The target was a peptidase A2 domain-containing protein from Bacteroidota, or possibly a single domain of it.

Target sequence: MTSLKLIQLNFSTGGYNLLARVIINGKPALFLVDTGSAQTVLDTDHMQKFVSQTELKRNARKNLAPGSTSVYSYIANIETLEIGSIVIKDYKATAVDLSHINRAFRGMGNPQVDGLLGCDLLRHCKATLKFEERVLELGALVEPTEAAQNAIIE

Starting minibinder, 69 residues: MIYVRIFFLLGSLFGGAYKVLSEFLKKKFGGKTAEEARAILEKMSPDEVMKYQKDFHDSPEMQAVIKAN

In silico complex, binder last:
């Protein structure tokens, strides 16, 4: 069991957000912890920092099929994703546009986020979020459960 | 859908933002509650949802919340 120290953002109007430092394909990334998201996502504009141009082009071709879903999101393969001491291989990440969140953060001088850390990975890592201590406790890996699969539906 | 979640996440980032989101949705959807509006948004295309999200983000009320932080 390991602990991941989180970055707390405090806002004068009482907002409260926790950021996790993770490692994607060997590069540091900053994720907003979002227990309201069924799935973990990467920001489309930030994704080229983490995946190869070959993978970007391959996924763009896959997402050019007719239909509105291919215009606004796509799947990228992440060879390694490290959350604390836990290493996840070949994670299929959904890329979506987080620019409005990042614009809101930029207007306040806050760091930019590369993604949202959602319930699929939080459950996979057997995570316990300790708000007062600003810590994400990570347990042993577990098989995806029905609850983790249902979190995708939201 | 994920874009509806991201829209509502924007309303939860700062204190006071959800109240602004609720009023924005009430205006756009003929007096409906945020929860009723969310159900309608879940049936829309992602492009339509993203347009509402942009209009909310750029609204004077939401910009005031952002600047207050």
């Amino acid at each position: 069991m390991t602990s991941l120290k989180l970055i707390q953002l405090n806002f004068s109007t009482g907002g409260y957000n926790l950021l996790a430092r993770v490692i994607i394909n060997g590069k540091p990334a900053l994720f907003l912890v979002d227990t309201g998201s069924a799935q973990t996502v990467l920001d489309t504009d930030h994704m080229q920092k983490f995946v190869s141009q070959t993978e970007l082009k391959r996924n763009a071709r896959k997402n050019l099929a007719p239909g509105s879903t291919s215009v606004y999101s796509y799947i990228a393969n992440i060879e390694t994703l490290e959350i604390g001491s836990i290493v996840i291989k070949d994670y299929k990440a959904t890329a979506v546009d987080l620019s409005h969140i990042n614009r809101a953060f930029r207007g306040m001088g806050n760091p930019q986020v590369d993604g949202l850390l959602g319930c699929d990975l939080l459950r996979h890592c057997k995570a316990t979020l300790k708000f007062e201590e600003r810590v994400l406790e990570l347990g042993a890996l577990v098989e995806p459960t029905e609850a983790a699969q249902n979190a995708i539906i939201e | 859908m994920i874009y509806v979640r991201i829209f509502f996440l924007l309303g939860s980032l700062f204190g006071g933002a959800y109240k602004v989101l609720s009023e924005f949705l009430k205006k756009k959807f003929g007096g409906k509650t945020a929860e009723e509006a969310r159900a309608i948004l879940e049936k829309m295309s992602p492009d339509e949802v993203m347009k509402y999200q942009k209009d909310f983000h750029d609204s004077p009320e939401m910009q005031a919340v952002i600047k207050a932080n």

The site on the target comprised strand residues such as Phe11, Leu32 and Val96, loops around Thr13, Asp34 and Tyr72, and a helical stretch from Ser99 to Met108. All structures and outcomes were computed rather than measured, with each effect judged by comparing predicted interfaces.

## Variant 1: positions 5 and 9

With lysine in place of Arg5 and alanine in place of Leu9, predicted binding was much weaker than for the starting design. Arg5 had formed a salt bridge with target Asp34 and a hydrogen bond to the Gly36 backbone, while Leu9 had rested against target Leu32, Asp34, Ile101 and Leu116. The variant could not be placed reliably, so either change could have been responsible. The starting sequence remained the working design.

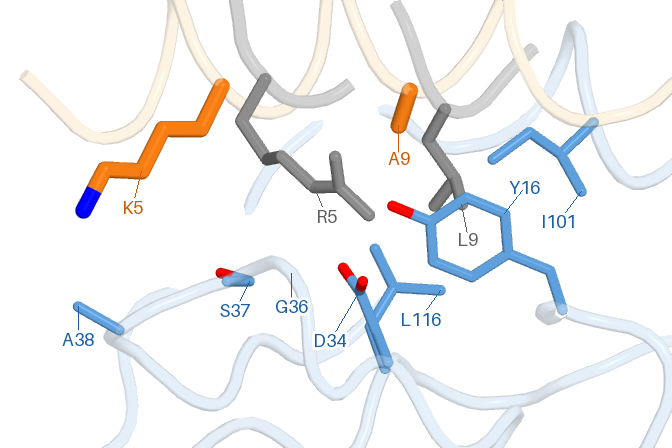
Lysine in place of Arg5 and alanine in place of Leu9, with old side chains gray, new ones orange, and target residues including Asp34, Gly36 and Leu116 blue. Each close-up shows one of several predicted models, with close polar atoms joined by dashes; the text counts only contacts that most of the models share.

## Variant 2: positions 9 and 16

Phenylalanine in place of Leu9, with tyrosine in place of Gly16, was predicted to be very harmful. The binding arrangement became uncertain. A rigid ring may have fitted poorly in leucine's space, or the binder's loop may have needed the flexibility of Gly16, which had no consistent target contact.

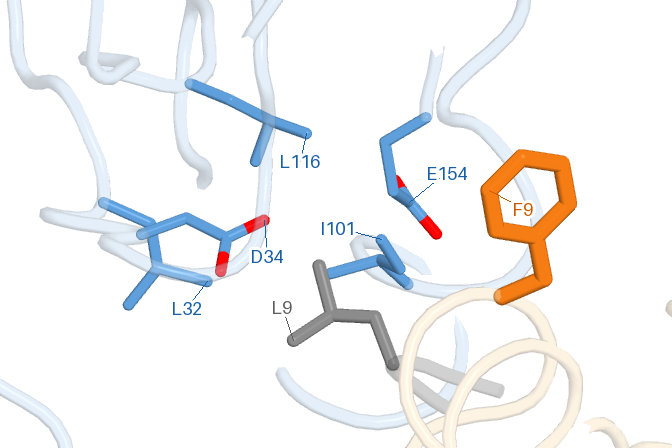
Phenylalanine in place of Leu9, overlaid on the earlier pose beside target Leu32, Asp34, Ile101 and Leu116.

## Variant 3: positions 6 and 15

A variant with tyrosine in place of both Ile6 and Gly15 was predicted to bind worse. Ile6 had lain against target Val96 and Leu98, and the Gly15 backbone had hydrogen-bonded to target Thr13. No dependable complex emerged, though tyrosine may have been too bulky for the hydrophobic patch beneath position 6.

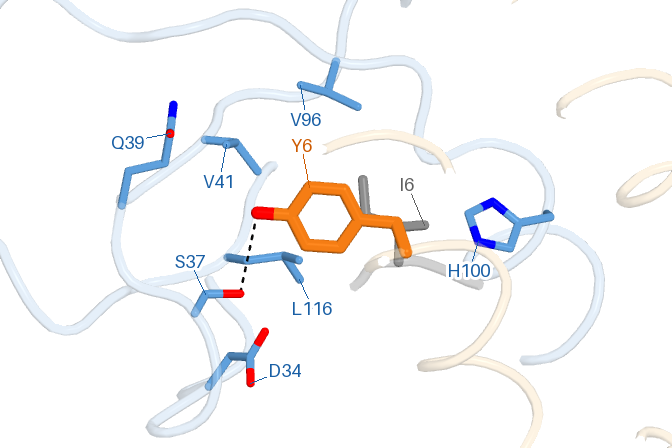
Tyrosine in place of Ile6, with target Val41, Val96 and His100.

## Variant 4: positions 13 and 15

Threonine in place of both Leu13 and Gly15 weakened predicted binding. Leu13 had touched target Ile101 and Phe105 while its backbone hydrogen-bonded to target Asn17. A shorter, more polar side chain would plausibly cover that surface less well, but the variant's placement was too uncertain to tell.

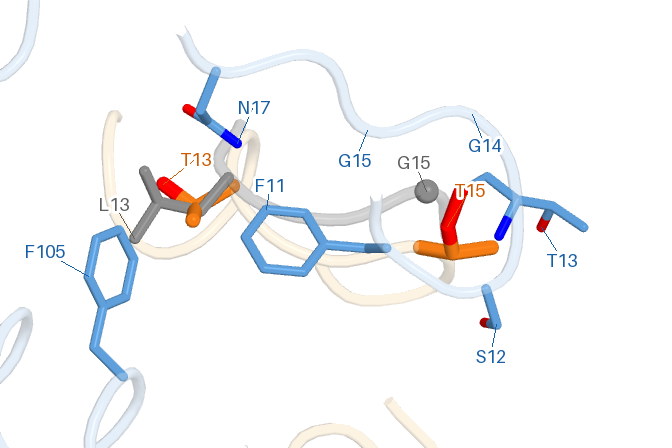
Threonine in place of Leu13 and Gly15, with target Thr13, Asn17 and Phe105.

## Variant 5: positions 2 and 13

Valine in place of Ile2, with threonine in place of Leu13, made predicted binding much weaker. Ile2 had contacted target Val41 and Val96, so the pair trimmed hydrophobic side chains at both ends of the binder's first helix. Again there was no trustworthy pose, and the working design was unchanged.

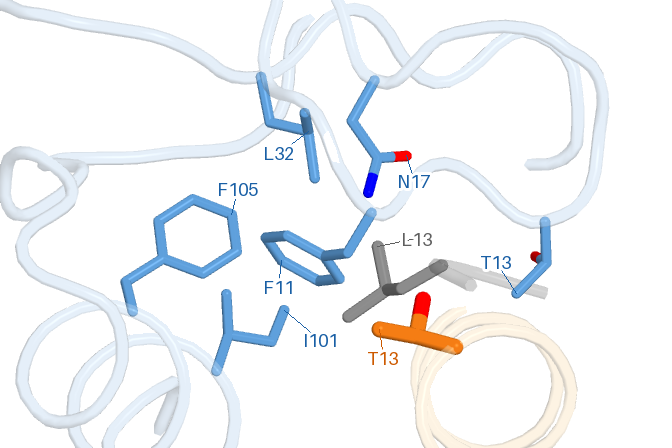
Threonine in place of Leu13, with target Leu32, Ile101 and Phe105.

## Variant 6: positions 54 and 57

Glutamate in place of Lys54 and valine in place of His57 were together predicted to be helpful, and both entered the working design. Glu54 kept the contact with target His100, while Val57 left that residue but stayed against target Arg103. Binder Asp58 gained a salt bridge to Arg103, and binder Tyr3 and Asp47 picked up contacts with target Asp97 and Tyr72, respectively. A more negative, less crowded face on the binder's fourth helix may have suited the arginine.

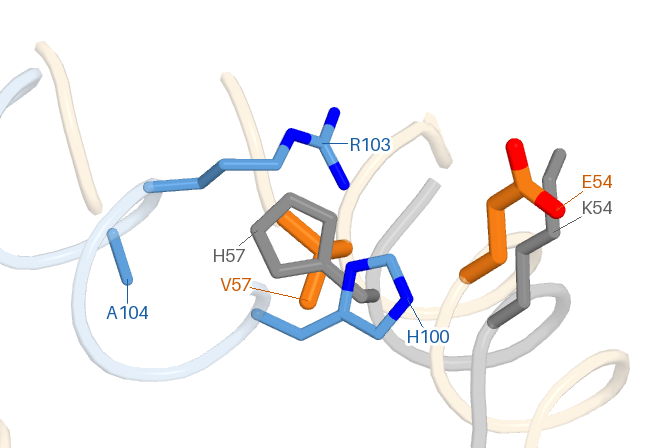
Glutamate in place of Lys54 and valine in place of His57, with target His100, Arg103 and Ala104.

## Variant 7: positions 5 and 50

With histidine in place of Arg5 and phenylalanine in place of Met50, the design was predicted to bind better. His5 replaced the salt bridge to target Asp34 with a hydrogen bond and lay against Gly36 and Ser37 in the same loop. Phe50 retained methionine's contact with target Asp97 and also reached His100, perhaps through its broader surface. Their contributions could not be separated, and both were carried forward.

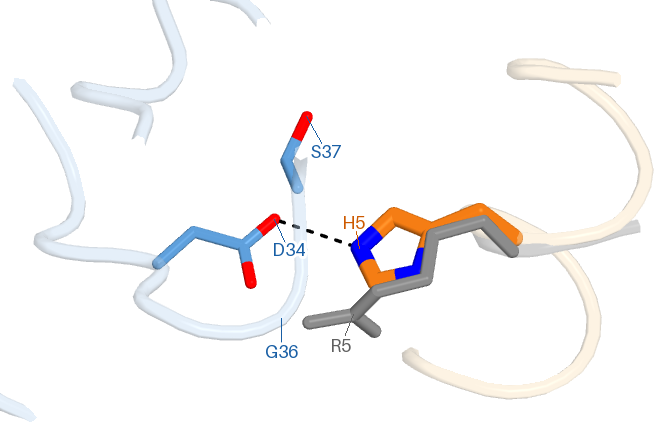
Histidine in place of Arg5, with target Asp34, Gly36 and Ser37.

## Variant 8: positions 7 and 65

Leucine in place of Phe7, with isoleucine in place of Val65, strengthened predicted binding, and both were kept. Position 7 had no consistent target contact before or after, and Ile65 only grazed target Thr13, so direct contacts did not explain the gain. New hydrogen bonds from binder Gly15 and Asn69 to the target backbone at Gly14 and Ser12 suggested a subtle adjustment of the binder's fold.

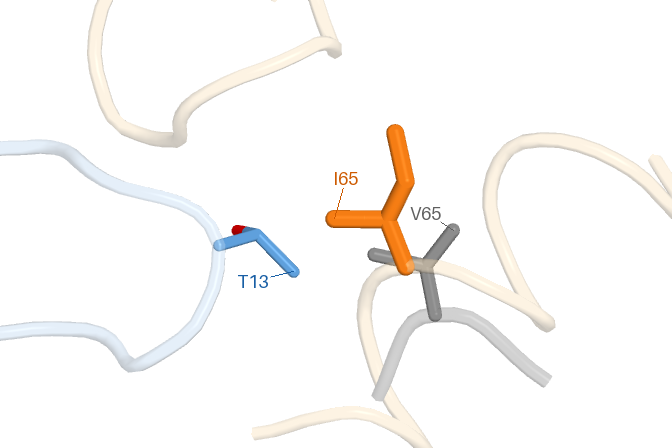
Isoleucine in place of Val65, with target Thr13.

## Variant 9: positions 5 and 57

Glutamate in place of His5, with phenylalanine in place of Val57, was predicted to be very harmful. Glu5 hydrogen-bonded to target Ser37 instead of Asp34, whose negative charge probably repelled it. Phe57 spread across target His100, Arg103 and Ala104, but binder Asp58 lost its salt bridge. The added packing apparently did not make up for the lost polar interactions.

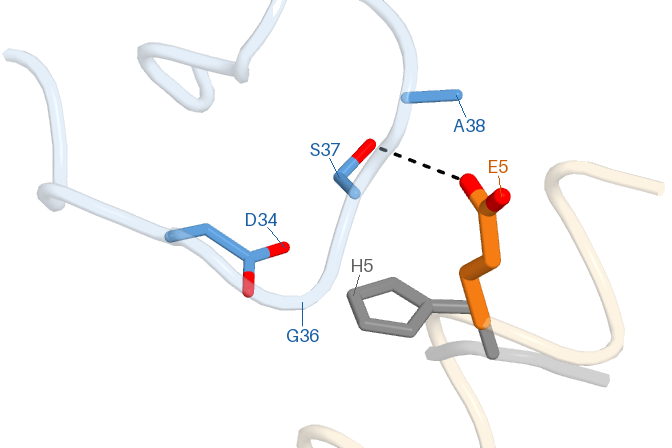
Glutamate in place of His5, with target Asp34, Gly36 and Ser37.

## Variant 10: positions 53 and 66

Methionine in place of both Gln53 and Ile66 gave much weaker predicted binding. Position 53 still touched target His100, though without its polar amide. Ile66 had covered target Ala104, Gly107 and Met108, whereas Met66 met only Ala104, hinting that the branched shape fitted this end of the target helix more closely.

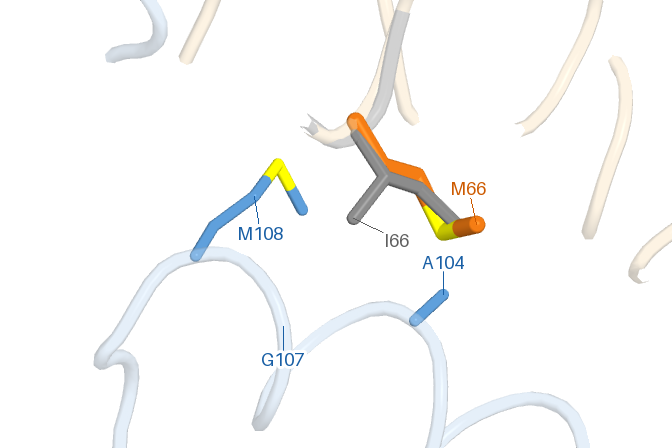
Methionine in place of Ile66, with target Ala104, Gly107 and Met108.

## Variant 11: positions 15 and 68

Tyrosine in place of Gly15 and serine in place of Ala68 were predicted to be harmless, but were not adopted. Backbone hydrogen bonds to target Ser12, Thr13 and Gly14 disappeared, as did binder Asn69's contacts with target Phe11 and Ser12. This edge of the interface therefore seemed forgiving, which cast suspicion on the tyrosine at position 6 in variant 3.

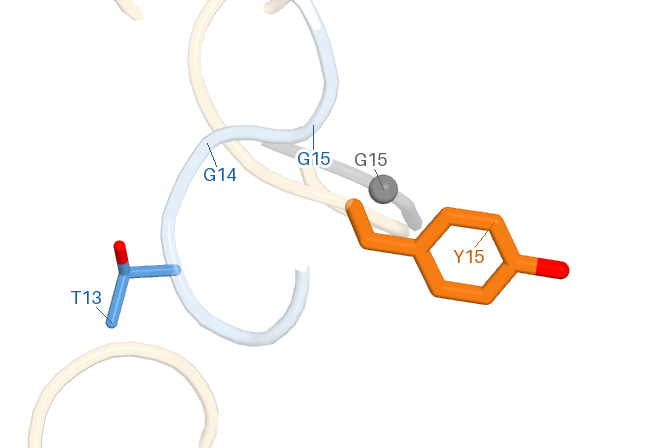
Tyrosine in place of Gly15, with target Thr13, Gly14 and Gly15.

## Variant 12: positions 3 and 14

With arginine in place of Tyr3 and alanine in place of Phe14, the variant was predicted to bind far worse. Tyr3 had rested on target Val71 and Val96 and hydrogen-bonded to the backbone of Tyr72 and Asp97. Phe14 had sat among target Phe11, Ala104, Phe105 and Met108. Without these two rings, both plausible anchors, the binder found no reliable position.

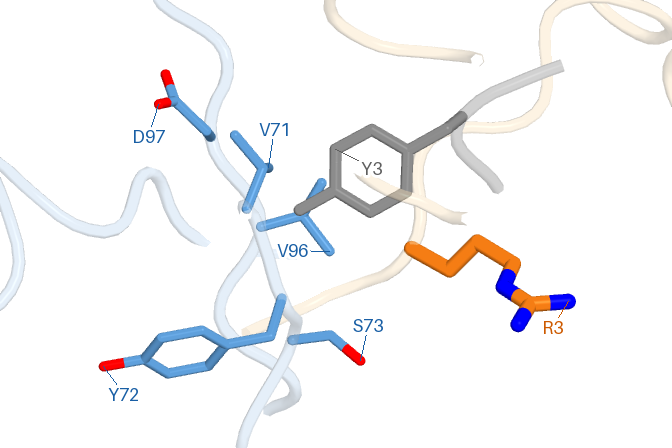
Arginine in place of Tyr3, overlaid on the earlier pose beside target Val71, Tyr72, Val96 and Asp97.

## Variant 13: positions 3 and 57

Valine in place of Tyr3, with glutamate in place of Val57, greatly weakened predicted binding. Val3 touched only target Tyr72 and lacked tyrosine's reach and hydroxyl group. Glu57 hydrogen-bonded to target His100 and formed a salt bridge with Arg103, but binder Asp58 lost its own, so one charge pair merely replaced another.

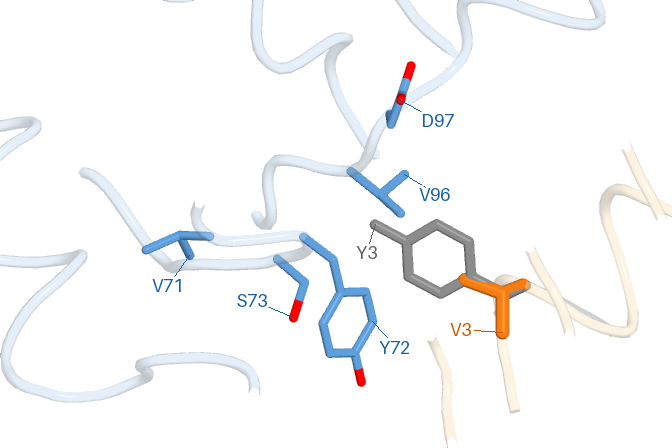
Valine in place of Tyr3, with target Val71, Tyr72, Val96 and Asp97.

## Variant 14: positions 14 and 50

Methionine in place of Phe14 and serine in place of Phe50 left predicted binding about the same, and neither was kept. Met14 still met target Phe11 and Met108, perhaps preserving enough hydrophobic contact. Ser50 only brushed target Asp97 and His100, which suggested that the ring at position 50 was dispensable.

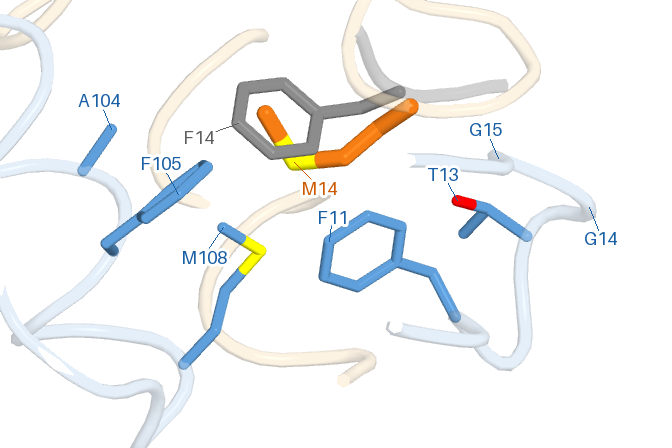
Methionine in place of Phe14, with target Phe11, Ala104, Phe105 and Met108.

## Variant 15: positions 47 and 53

Glutamate in place of Asp47, with methionine in place of Gln53, was predicted to be harmful. Position 47 shifted from target Val71 to Tyr72, Met53 stayed on target His100, and binder Val57 moved from target Arg103 to His100. These small rearrangements offered no clear cause, although both variants containing Met53 had fared worse.

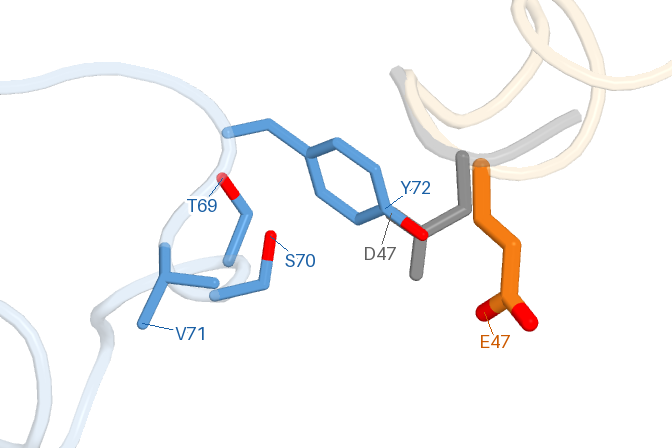
Glutamate in place of Asp47, with target Val71 and Tyr72.

## Variant 16: positions 10 and 54

With phenylalanine in place of Leu10 and aspartate in place of Glu54, predicted binding was weaker. Phe10 added target Ala104 to leucine's contacts with His100 and Ile101, and Asp54 hydrogen-bonded to His100. However, binder Ile6 lost touch with target Ile101, and binder Leu13 moved from target Leu32 to Ile101. The larger ring may have unsettled the first helix.

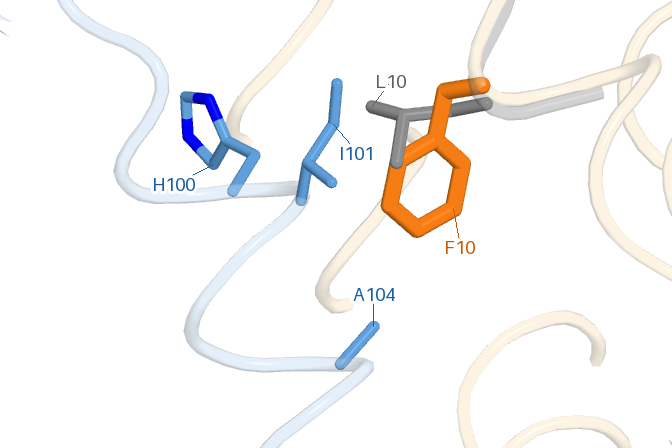
Phenylalanine in place of Leu10, with target His100, Ile101 and Ala104.

## Variant 17: positions 2 and 15

Valine in place of Ile2 and alanine in place of Gly15 made little difference to predicted binding, and the working design stood. Val2 kept target Val96 but lost Val41, while Ala15 leaned on target Thr13 without glycine's backbone hydrogen bonds. This tolerance pointed to threonine at binder position 13 as the likelier problem in variants 4 and 5.

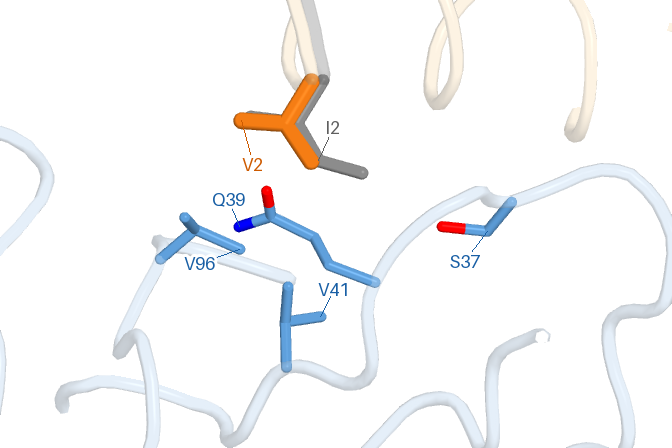
Valine in place of Ile2, with target Val41 and Val96.

## Final design

The best design was variant 8, predicted to bind far better than the start and with a confidently modelled interface. It carried His5, Leu7, Phe50, Glu54, Val57 and Ile65.

Final sequence: MIYVHILFLLGSLFGGAYKVLSEFLKKKFGGKTAEEARAILEKMSPDEVFKYQEDFVDSPEMQAIIKAN

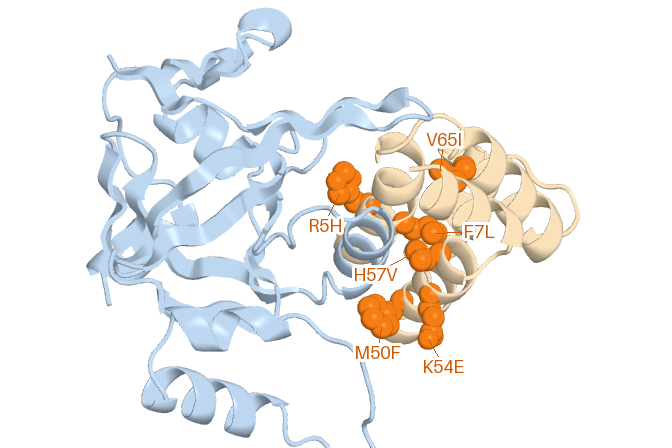
The whole final complex, with the target pale blue, the binder pale orange and side chains that differ from the start as orange spheres.

## What the predictions favored

Because substitutions came in pairs, preferences at single positions remained inferences. The predictions favored a first helix with aliphatic Ile6, Leu9, Leu10 and Leu13 against the target's hydrophobic surface, Tyr3 supplying both packing and hydrogen bonds, and a hydrogen-bond donor such as His5 facing target Asp34. Binder position 14 suited a sizeable hydrophobic residue, either phenylalanine or methionine. Along the target helix, the favored binder combination was Gln53 and Glu54 beside His100, compact Val57 and acidic Asp58 beside Arg103, and branched Ile66 beside Met108.

Binder positions 2, 15, 50 and 68 appeared more tolerant. The predictions argued against a negative charge facing target Asp34, removing the ring of binder Tyr3, shrinking Leu9 or Leu13, or cutting Phe14 down to alanine. They also disfavored aromatic bulk at binder positions 6, 9, 10 and 57, and methionine at 53 or 66.